# Nanobody substitutions against a Streptomyces antibiotic biosynthesis monooxygenase

The nanobody covered a mostly helical surface of an antibiotic biosynthesis monooxygenase from Streptomyces. One helical stretch offered charged arginines and glutamates, while another offered aromatic rings followed by glutamines and small residues.

Target sequence: MHAVIGVWSMDESRHEEQMRTLRGRIVPEVSALPGLAAAYCAHDPETGKYHTTVVFADESSAAGFKQYLEGQSQAAAQAGVTADTLALAEVVAATAPEGEQQS

Starting nanobody (VHH): QVQLVESGGGLVQPGGSLRLSCAASGFTFNLPDMGWFRQDPGKEREFVAALYPYFGSTAYADSVKGRFTISRDNAKNTLYLQMNNPKPEDTAVYYCARLAFLFDESDPSKAPYWGQGTQVTVSS

Computed backbone of the complex, before any changes:
Amino acid sequence: MHAVIGVWSMDESRHEEQMRTLRGRIVPEVSALPGLAAAYCAHDPETGKYHTTVVFADESSAAGFKQYLEGQSQAAAQAGVTADTLALAEVVAATAPEGEQQS
Amino acid sequence: QVQLVESGGGLVQPGGSLRLSCAASGFTFNLPDMGWFRQDPGKEREFVAALYPYFGSTAYADSVKGRFTISRDNAKNTLYLQMNNPKPEDTAVYYCARLAFLFDESDPSKAPYWGQGTQVTVSS
Repeated sequence: MHAVIGVWSMDESRHEEQMRTLRGRIVPEVSALPGLAAAYCAHDPETGKYHTTVVFADESSAAGFKQYLEGQSQAAAQAGVTADTLALAEVVAATAPEGEQQS
Repeated sequence: QVQLVESGGGLVQPGGSLRLSCAASGFTFNLPDMGWFRQDPGKEREFVAALYPYFGSTAYADSVKGRFTISRDNAKNTLYLQMNNPKPEDTAVYYCARLAFLFDESDPSKAPYWGQGTQVTVSS
């Protein structure tokens, strides 16, 4: 498995409109991507930054998603969304939630 | 730098058809999210259609669903709006736009990049 890991700065004055789009369109669209295993977008209230981890079954799917995000960077920056970091990483260890089937 | 140039506007009869084109350049990648918007004089720009190539999805304003089709020719880096069965209410300046990652279709006034616009007039 491979993950695309991001740290994002977002214009806080646009928070509600951005969360509406994230929950209403982006999450459903990402959930339908081939090879998606898991995705999380978490807000750090101490820094105001967002942390994303999007995990795919294979490297090529993860690399394609990272490339897509890189292609959005210029337009996103004008909309108050910038990626402070964006990395393609191999998943080397993971846990499962209690009560889930073994994988 | 991003450049968006609309063309194909003009006068069209109700029930006819017209295809708008948007030549796009200056992007750092080949498959940006793109859209069409329109504006009457003295009104705010309104959303018409969006194309999200990475996800393979499109979206349309209710007022144009079933009549307008957004598409793209990747080889020509050109976005299209096919306008079938236009109505007088479709008269507007039409703008091509590059969409942001978190673009909100319900509030299109904040799309980051716009073309110059092309006038479409549907005779009554």

All structures and binding outcomes here were computed, and none was measured. Numbering runs sequentially along each chain, without an antibody numbering scheme. Each mutant was made from, and compared with, the best design so far, called the template.

## F29Y

With F29Y installed, the nanobody was predicted to bind about as well as before, so the template stayed. Phe29 in CDR1 had no steady target contact, whereas tyrosine lay against the target's Tyr68 and Gly71. The added contact brought no evident benefit.

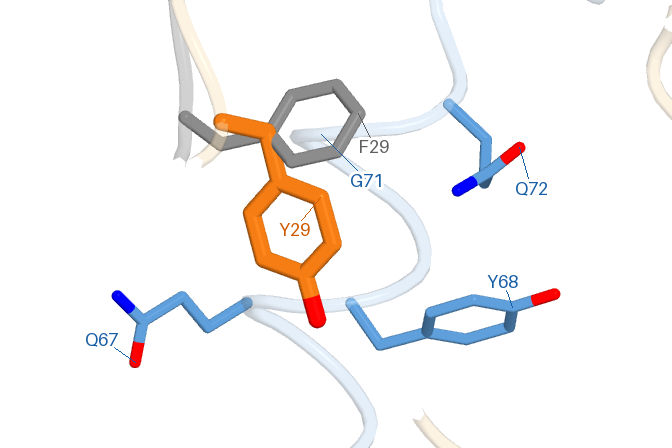
F29Y near target Tyr68 and Gly71, with the old side chain gray, the new one orange and target residues blue. Only one of the repeated predictions is pictured each time, with dashes for its possible hydrogen bonds; the description keeps to bonds found in a majority of the models.

## F101L and S109G

When F101L and S109G were introduced, predicted binding improved, and this mutant became the template. In CDR3, Phe101 had rested on target Gln72 and Ala76; leucine kept Gln72 and reached Trp8, Tyr68 and Leu69. Binder Asp33 and Arg98 also gained hydrogen bonds to target Gln72. The branched side chain probably fitted this hydrophobic patch better than a rigid ring, although S109G, with no steady contact before or after, may have contributed through the loop's shape.

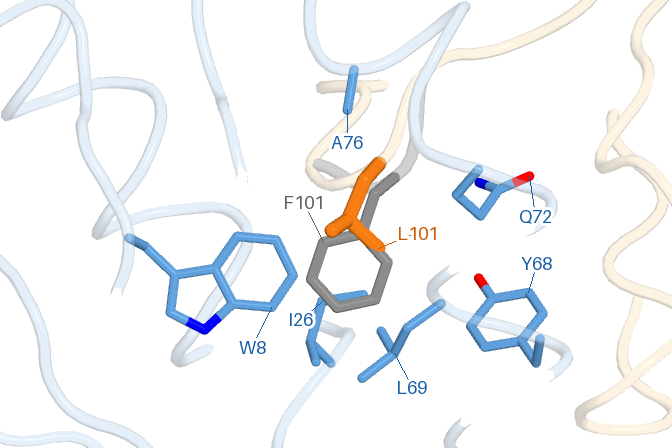
F101L among target Trp8, Tyr68, Leu69, Gln72 and Ala76.

## Y52H and F55L

The modelled consequence of Y52H with F55L was a large loss of binding. In CDR2, histidine kept Tyr52's contact with target Arg25 and added a hydrogen bond to it. Leucine retained Phe55's contacts with target Glu29, Leu33 and Tyr68 but lost Val30, and binder Arg98 lost its hydrogen bond to target Gln72. The smaller side chains may have covered this surface less well.

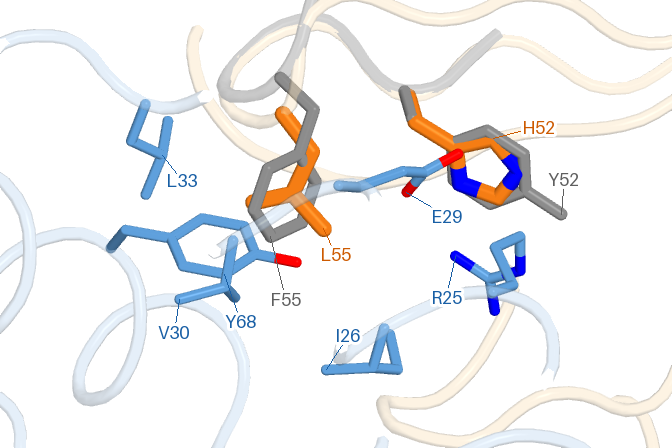
Y52H and F55L beside target Arg25, Glu29, Val30, Leu33 and Tyr68.

## Y54I and R98L

For Y54I with R98L, the computed verdict was detrimental. Tyr54 in CDR2 had spanned target Leu33, Gly64, Phe65 and Tyr68 and hydrogen-bonded to the Phe65 backbone; isoleucine reached only Tyr68. In CDR3, Leu98 still touched target Ala75 but could not replace arginine's hydrogen bonds to Gln72 and the Gly71 backbone. Either loss could have been responsible.

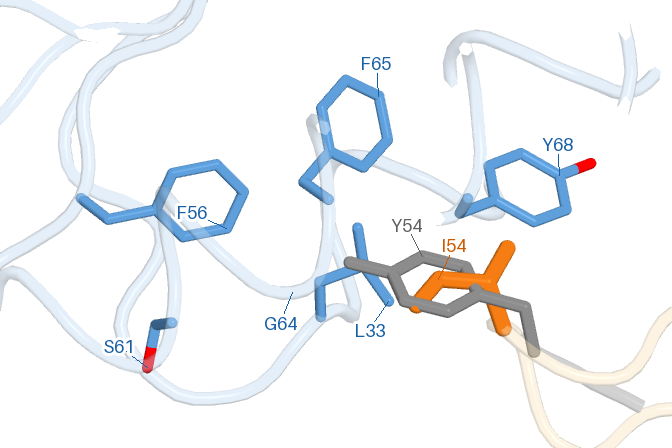
Y54I facing target Leu33, Gly64, Phe65 and Tyr68.

## Y52F and A100G

Carrying Y52F and A100G, the nanobody was an equivalent binder in the prediction, and neither substitution was kept. Phe52 lay against target Arg25 as tyrosine had, suggesting that the hydroxyl was dispensable. In CDR3, Gly100 gave up alanine's packing against target Ala75 and only grazed the helix, while binder Leu101 gained contact with target Ala76.

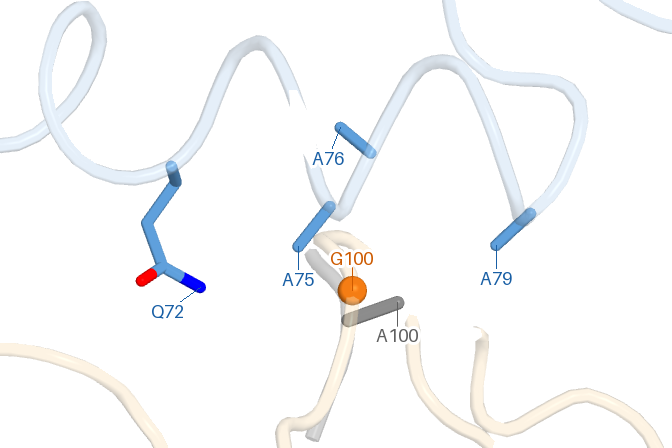
A100G beside target Gln72, Ala75, Ala76 and Ala79.

## F55Y and D104M

Introducing F55Y and D104M weakened predicted binding. Tyr55 touched the same target residues as phenylalanine. In CDR3, Met104 traded aspartate's salt bridge with target Arg20 for packing against Glu17, Gln18 and Thr21. Losing the charge pair was a plausible cost, as was bringing a hydroxyl toward the target's nonpolar Val30 and Leu33.

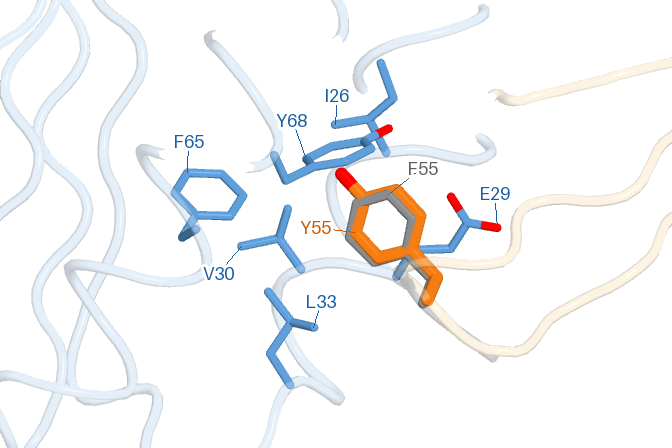
F55Y near target Glu29, Val30, Leu33 and Tyr68.

## A100M

The effect of A100M on modelled binding was a loss. Alanine had sat on target Ala75, whereas methionine reached Ala79. Next door, binder Leu101 gained target Ala76 but left Tyr68 and Leu69. Since glycine had been tolerated alongside Y52F, the likely problem was bulk that drew Leu101 away from its hydrophobic patch.

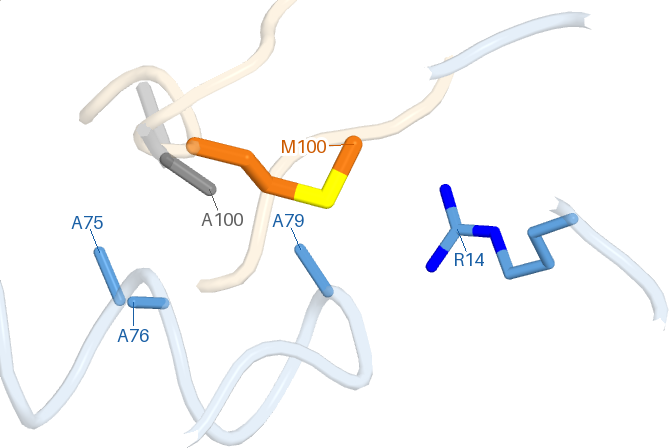
A100M near target Arg14, Ala75, Ala76 and Ala79.

## Y52G and F103T

Y52G with F103T was predicted to be strongly detrimental. In the template, binder Tyr52 had leaned on target Arg25, and the backbone of Phe103 in CDR3 had hydrogen-bonded to the same residue. The mutant could not be placed reliably on the target, so its contacts offered no explanation. Removing both rings may have deprived the loops of support.

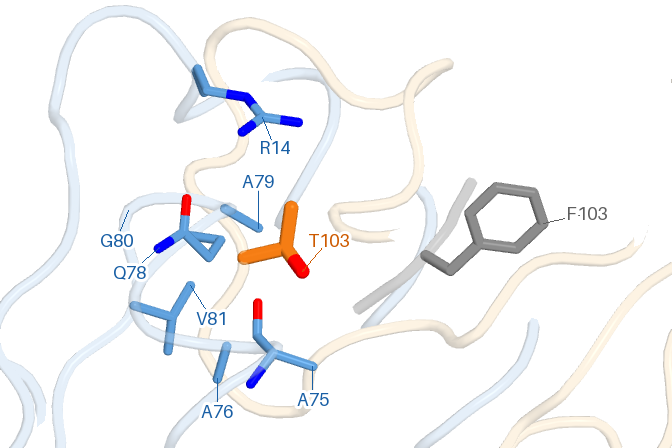
F103T, with the mutant laid onto the template's pose, near target Arg14, Ala76, Ala79 and Val81.

## Y113K

With Y113K in place, the nanobody was modelled as an inferior binder. Tyr113, at the end of CDR3, had covered target Ala75 and Gln78, while lysine found no steady partner. Binder Arg98, Leu101 and Pro112 also lost contacts with that helix. A flexible, charged chain apparently could not replace the broad face of the ring.

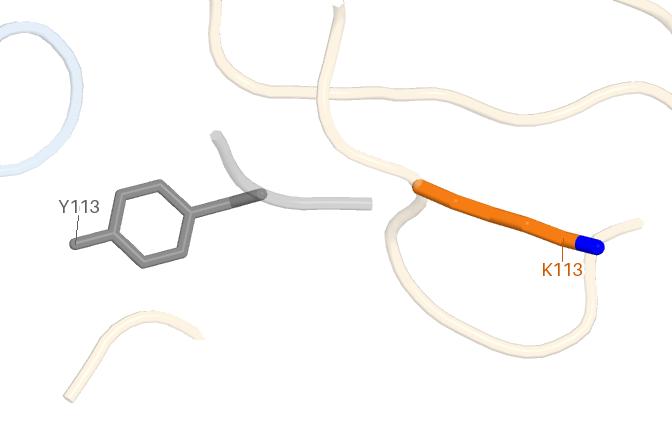
Y113K, with the old binder laid onto the new pose and no target residue close enough to draw.

## N30S and P32A

When N30S and P32A were introduced, computed binding improved, and both entered the template. In CDR1, position 30 had no steady target contact before or after, and position 32 only brushed target Gln72. Hydrogen bonds shifted nearby: target Gln72 exchanged binder Asp33 and Arg98 for the backbone of binder Leu31, and Arg98 bonded to target Gln74. Removing proline may have let the loop settle differently, but neither substitution was tested alone.

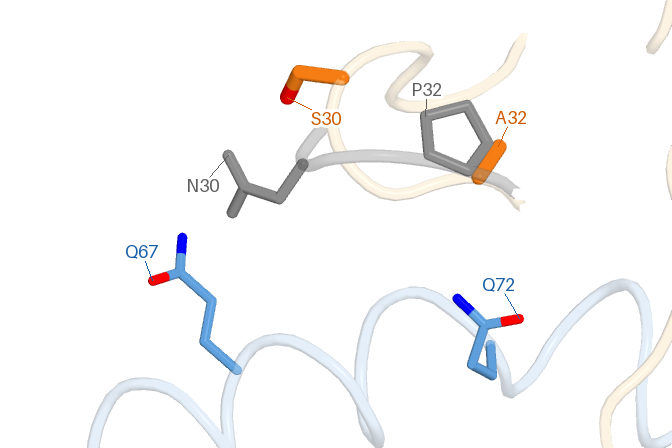
N30S and P32A near target Gln67 and Gln72.

## K110G

The predicted consequence of K110G was a gain in binding, and it was carried forward. Lys110 in CDR3 had held a positive charge close to target Arg14. Glycine only skimmed target Arg14 and Ala79, and the backbone of binder Phe103 gained a hydrogen bond to target Thr21. Relief of charge repulsion was the simplest reading, perhaps helped by a more flexible backbone.

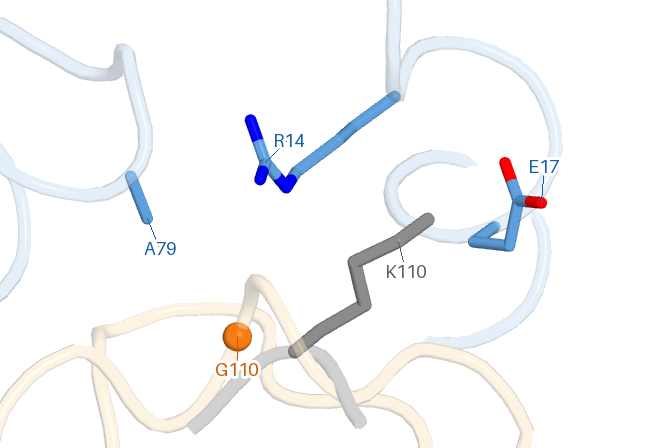
K110G near target Arg14, Glu17 and Ala79.

## Y54N and Y113L

For Y54N with Y113L, the modelled verdict was strongly detrimental. Asn54 kept target Tyr68 but lost Leu33, Gly64 and Phe65. Leu113 hardly reached target Gln78 and no longer covered Ala75, and binder Leu101 lost target Tyr68. Both substitutions removed broad aromatic contacts, which probably accounted for the decline.

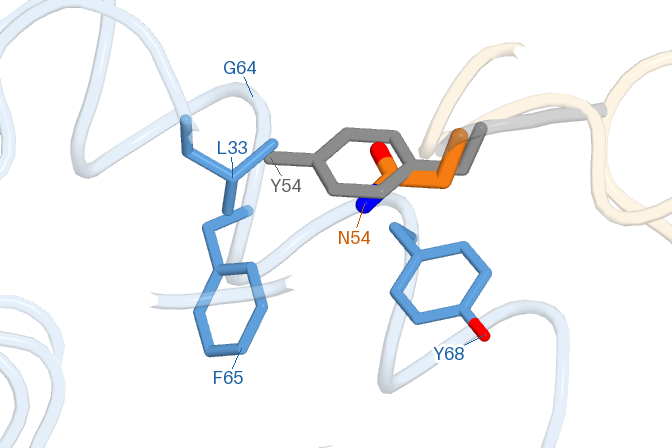
Y54N facing target Leu33, Gly64, Phe65 and Tyr68.

## L31I and Y113W

With L31I and Y113W installed, the nanobody was expected to be a poorer binder. Ile31 kept the backbone hydrogen bond to target Gln72 and added contact with Gly71, while Trp113 added target Gln74 to Ala75 and Gln78. Elsewhere, binder Leu102 gained target Ile26, but binder Arg98, Leu101 and Phe103 lost their respective contacts with target Ala75, Tyr68 and Thr21. The local gains may have come at the expense of CDR3's overall fit.

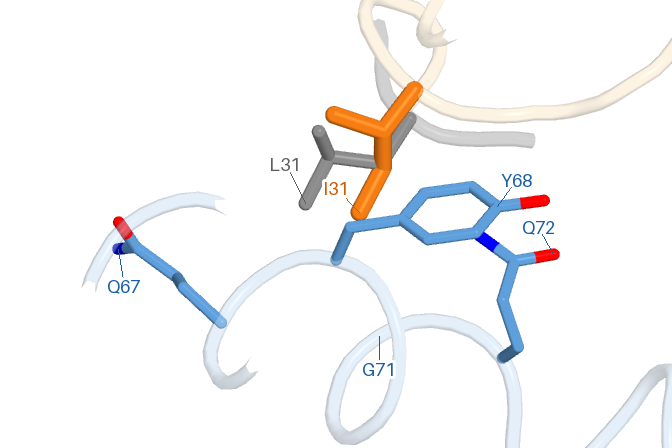
L31I beside target Gln67, Tyr68, Gly71 and Gln72.

## Y52V and F55M

Introducing Y52V and F55M sharply weakened predicted binding. Val52 made only glancing contact with target Arg25, where tyrosine had packed, and Met55 lost target Val30, as leucine had earlier. Binder Ala100 and Phe103 lost contacts too, though Asp33 and Tyr54 gained some. The result again suggested a need for a six-membered ring at one or both substituted positions.

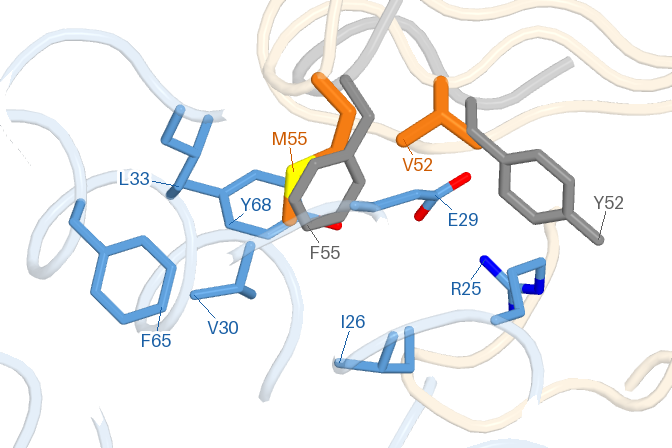
Y52V and F55M near target Arg25, Glu29, Val30, Leu33 and Tyr68.

## L101A and G109A

The computed effect of L101A with G109A was a loss of binding. Ala101 scarcely reached target Gln72 and gave up Trp8, Tyr68 and Leu69 entirely. Binder position 109 lost only a faint contact with target Arg14. The vacated hydrophobic patch was the likelier cause, though replacing glycine could also have constrained the loop.

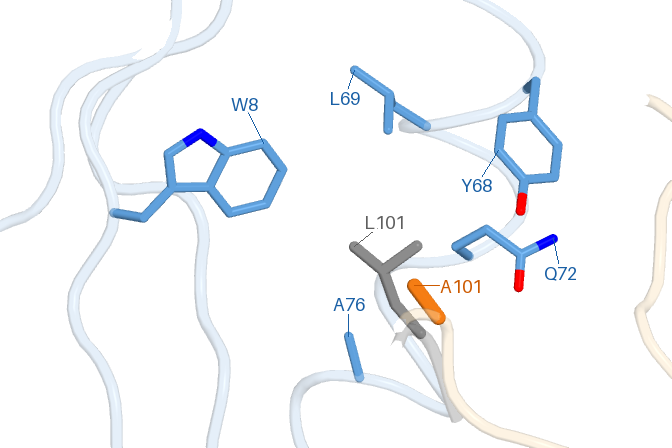
L101A among target Trp8, Tyr68, Leu69 and Gln72.

## L101Y and S106Y

L101Y with S106Y was predicted to be highly detrimental. Tyr101 kept target Tyr68, Leu69 and Gln72 but exchanged Trp8 for Ile26. Further along CDR3, Tyr106 lost serine's hydrogen bond to target Arg20 and found no steady contact. Gains elsewhere, including a salt bridge from binder Glu105 to target Arg25, did not compensate. A rigid ring with a polar tip may have suited leucine's site poorly.

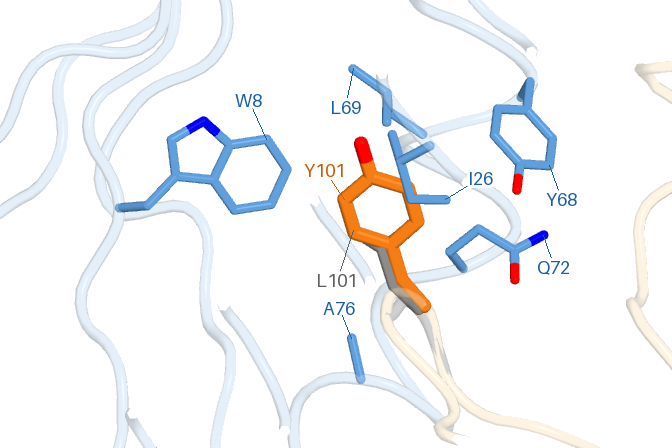
L101Y among target Trp8, Ile26, Tyr68, Leu69 and Gln72.

## Y54G and S57F

Bearing Y54G and S57F, the nanobody was modelled as a far weaker binder. Gly54 retained only traces of tyrosine's contacts, at target Leu33 and Tyr68. Also in CDR2, Phe57 replaced serine's hydrogen bond to target Glu29 with packing, probably a poor trade beside a carboxylate. Binder Phe55 gained target Ile26 and Phe65, but binder Leu101 and Phe103 lost contacts.

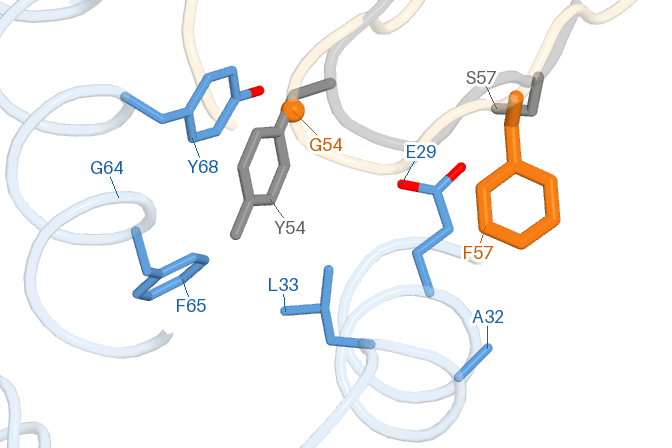
Y54G and S57F near target Glu29, Leu33, Gly64, Phe65 and Tyr68.

## F27V and L101Y

When F27V and L101Y were introduced, computed binding fell steeply. Tyr101 again missed target Trp8. In CDR1, Val27 lost phenylalanine's light touch on target Gln74, and binder Arg98 lost its hydrogen bond to that residue. Large losses with different partner substitutions cast suspicion on L101Y, although it was never tested alone.

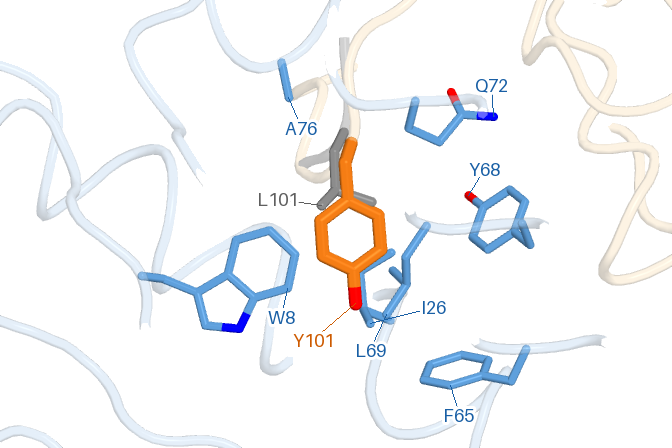
L101Y near target Trp8, Phe65, Tyr68, Leu69 and Gln72.

## R98H

The consequence of R98H for predicted binding was a loss. Histidine preserved the contact with target Ala75 but made neither of arginine's hydrogen bonds, to Gln74 and the Gly71 backbone. As with the earlier leucine, packing alone seemed insufficient without arginine's long reach and hydrogen-bond donors.

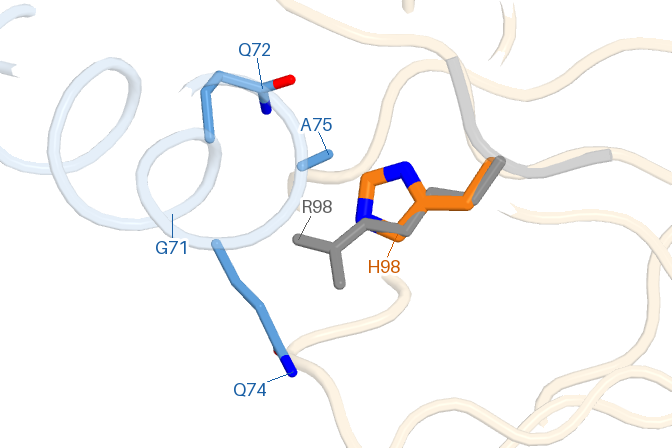
R98H beside target Gly71, Gln72, Gln74 and Ala75.

## N30S, P32A, F101L, S109G and K110G together

The best design was the template established by K110G, which also carried N30S, P32A, F101L and S109G. It was predicted to bind far better than the starting nanobody, and its interface was modelled with confidence.

Final sequence: QVQLVESGGGLVQPGGSLRLSCAASGFTFSLADMGWFRQDPGKEREFVAALYPYFGSTAYADSVKGRFTISRDNAKNTLYLQMNNPKPEDTAVYYCARLALLFDESDPGGAPYWGQGTQVTVSS

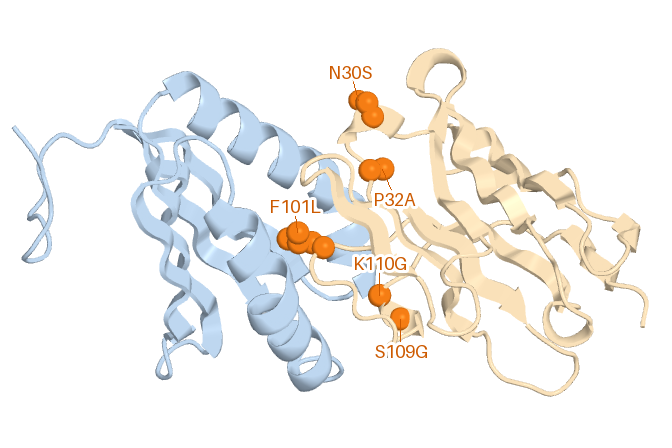
The whole final complex, with the target pale blue, the binder pale orange and side chains that differ from the start as orange spheres.

## What the predictions favored

In CDR3, the predictions favored a medium-sized aliphatic side chain at position 101, where leucine reached target Trp8, Tyr68 and Leu69. Designs with alanine, phenylalanine or tyrosine there fared worse, always alongside another change. Single substitutions supported a small residue at 100, arginine at 98 for hydrogen bonds to target Gly71 and Gln74, and tyrosine over lysine at 113 against target Ala75 and Gln78.

In CDR2, they favored aromatic coverage: tyrosine or phenylalanine at 52 against target Arg25, and Tyr54 and Phe55 over the patch around target Leu33 and Tyr68. The best design also kept polar partners for charged target residues, with binder Ser57 meeting Glu29 and binder Asp104 and Ser106 meeting Arg20. These preferences came from paired substitutions, as did that for Ser30 with Ala32 in CDR1, so individual contributions remained uncertain.

The predictions argued against lysine at binder position 110 beside target Arg14, bulk at binder position 100, stripping the CDR2 rings, and trading polar partnerships for hydrophobic contact. Extra contacts alone did not reliably improve modelled binding, especially when the existing CDR3 contacts suffered.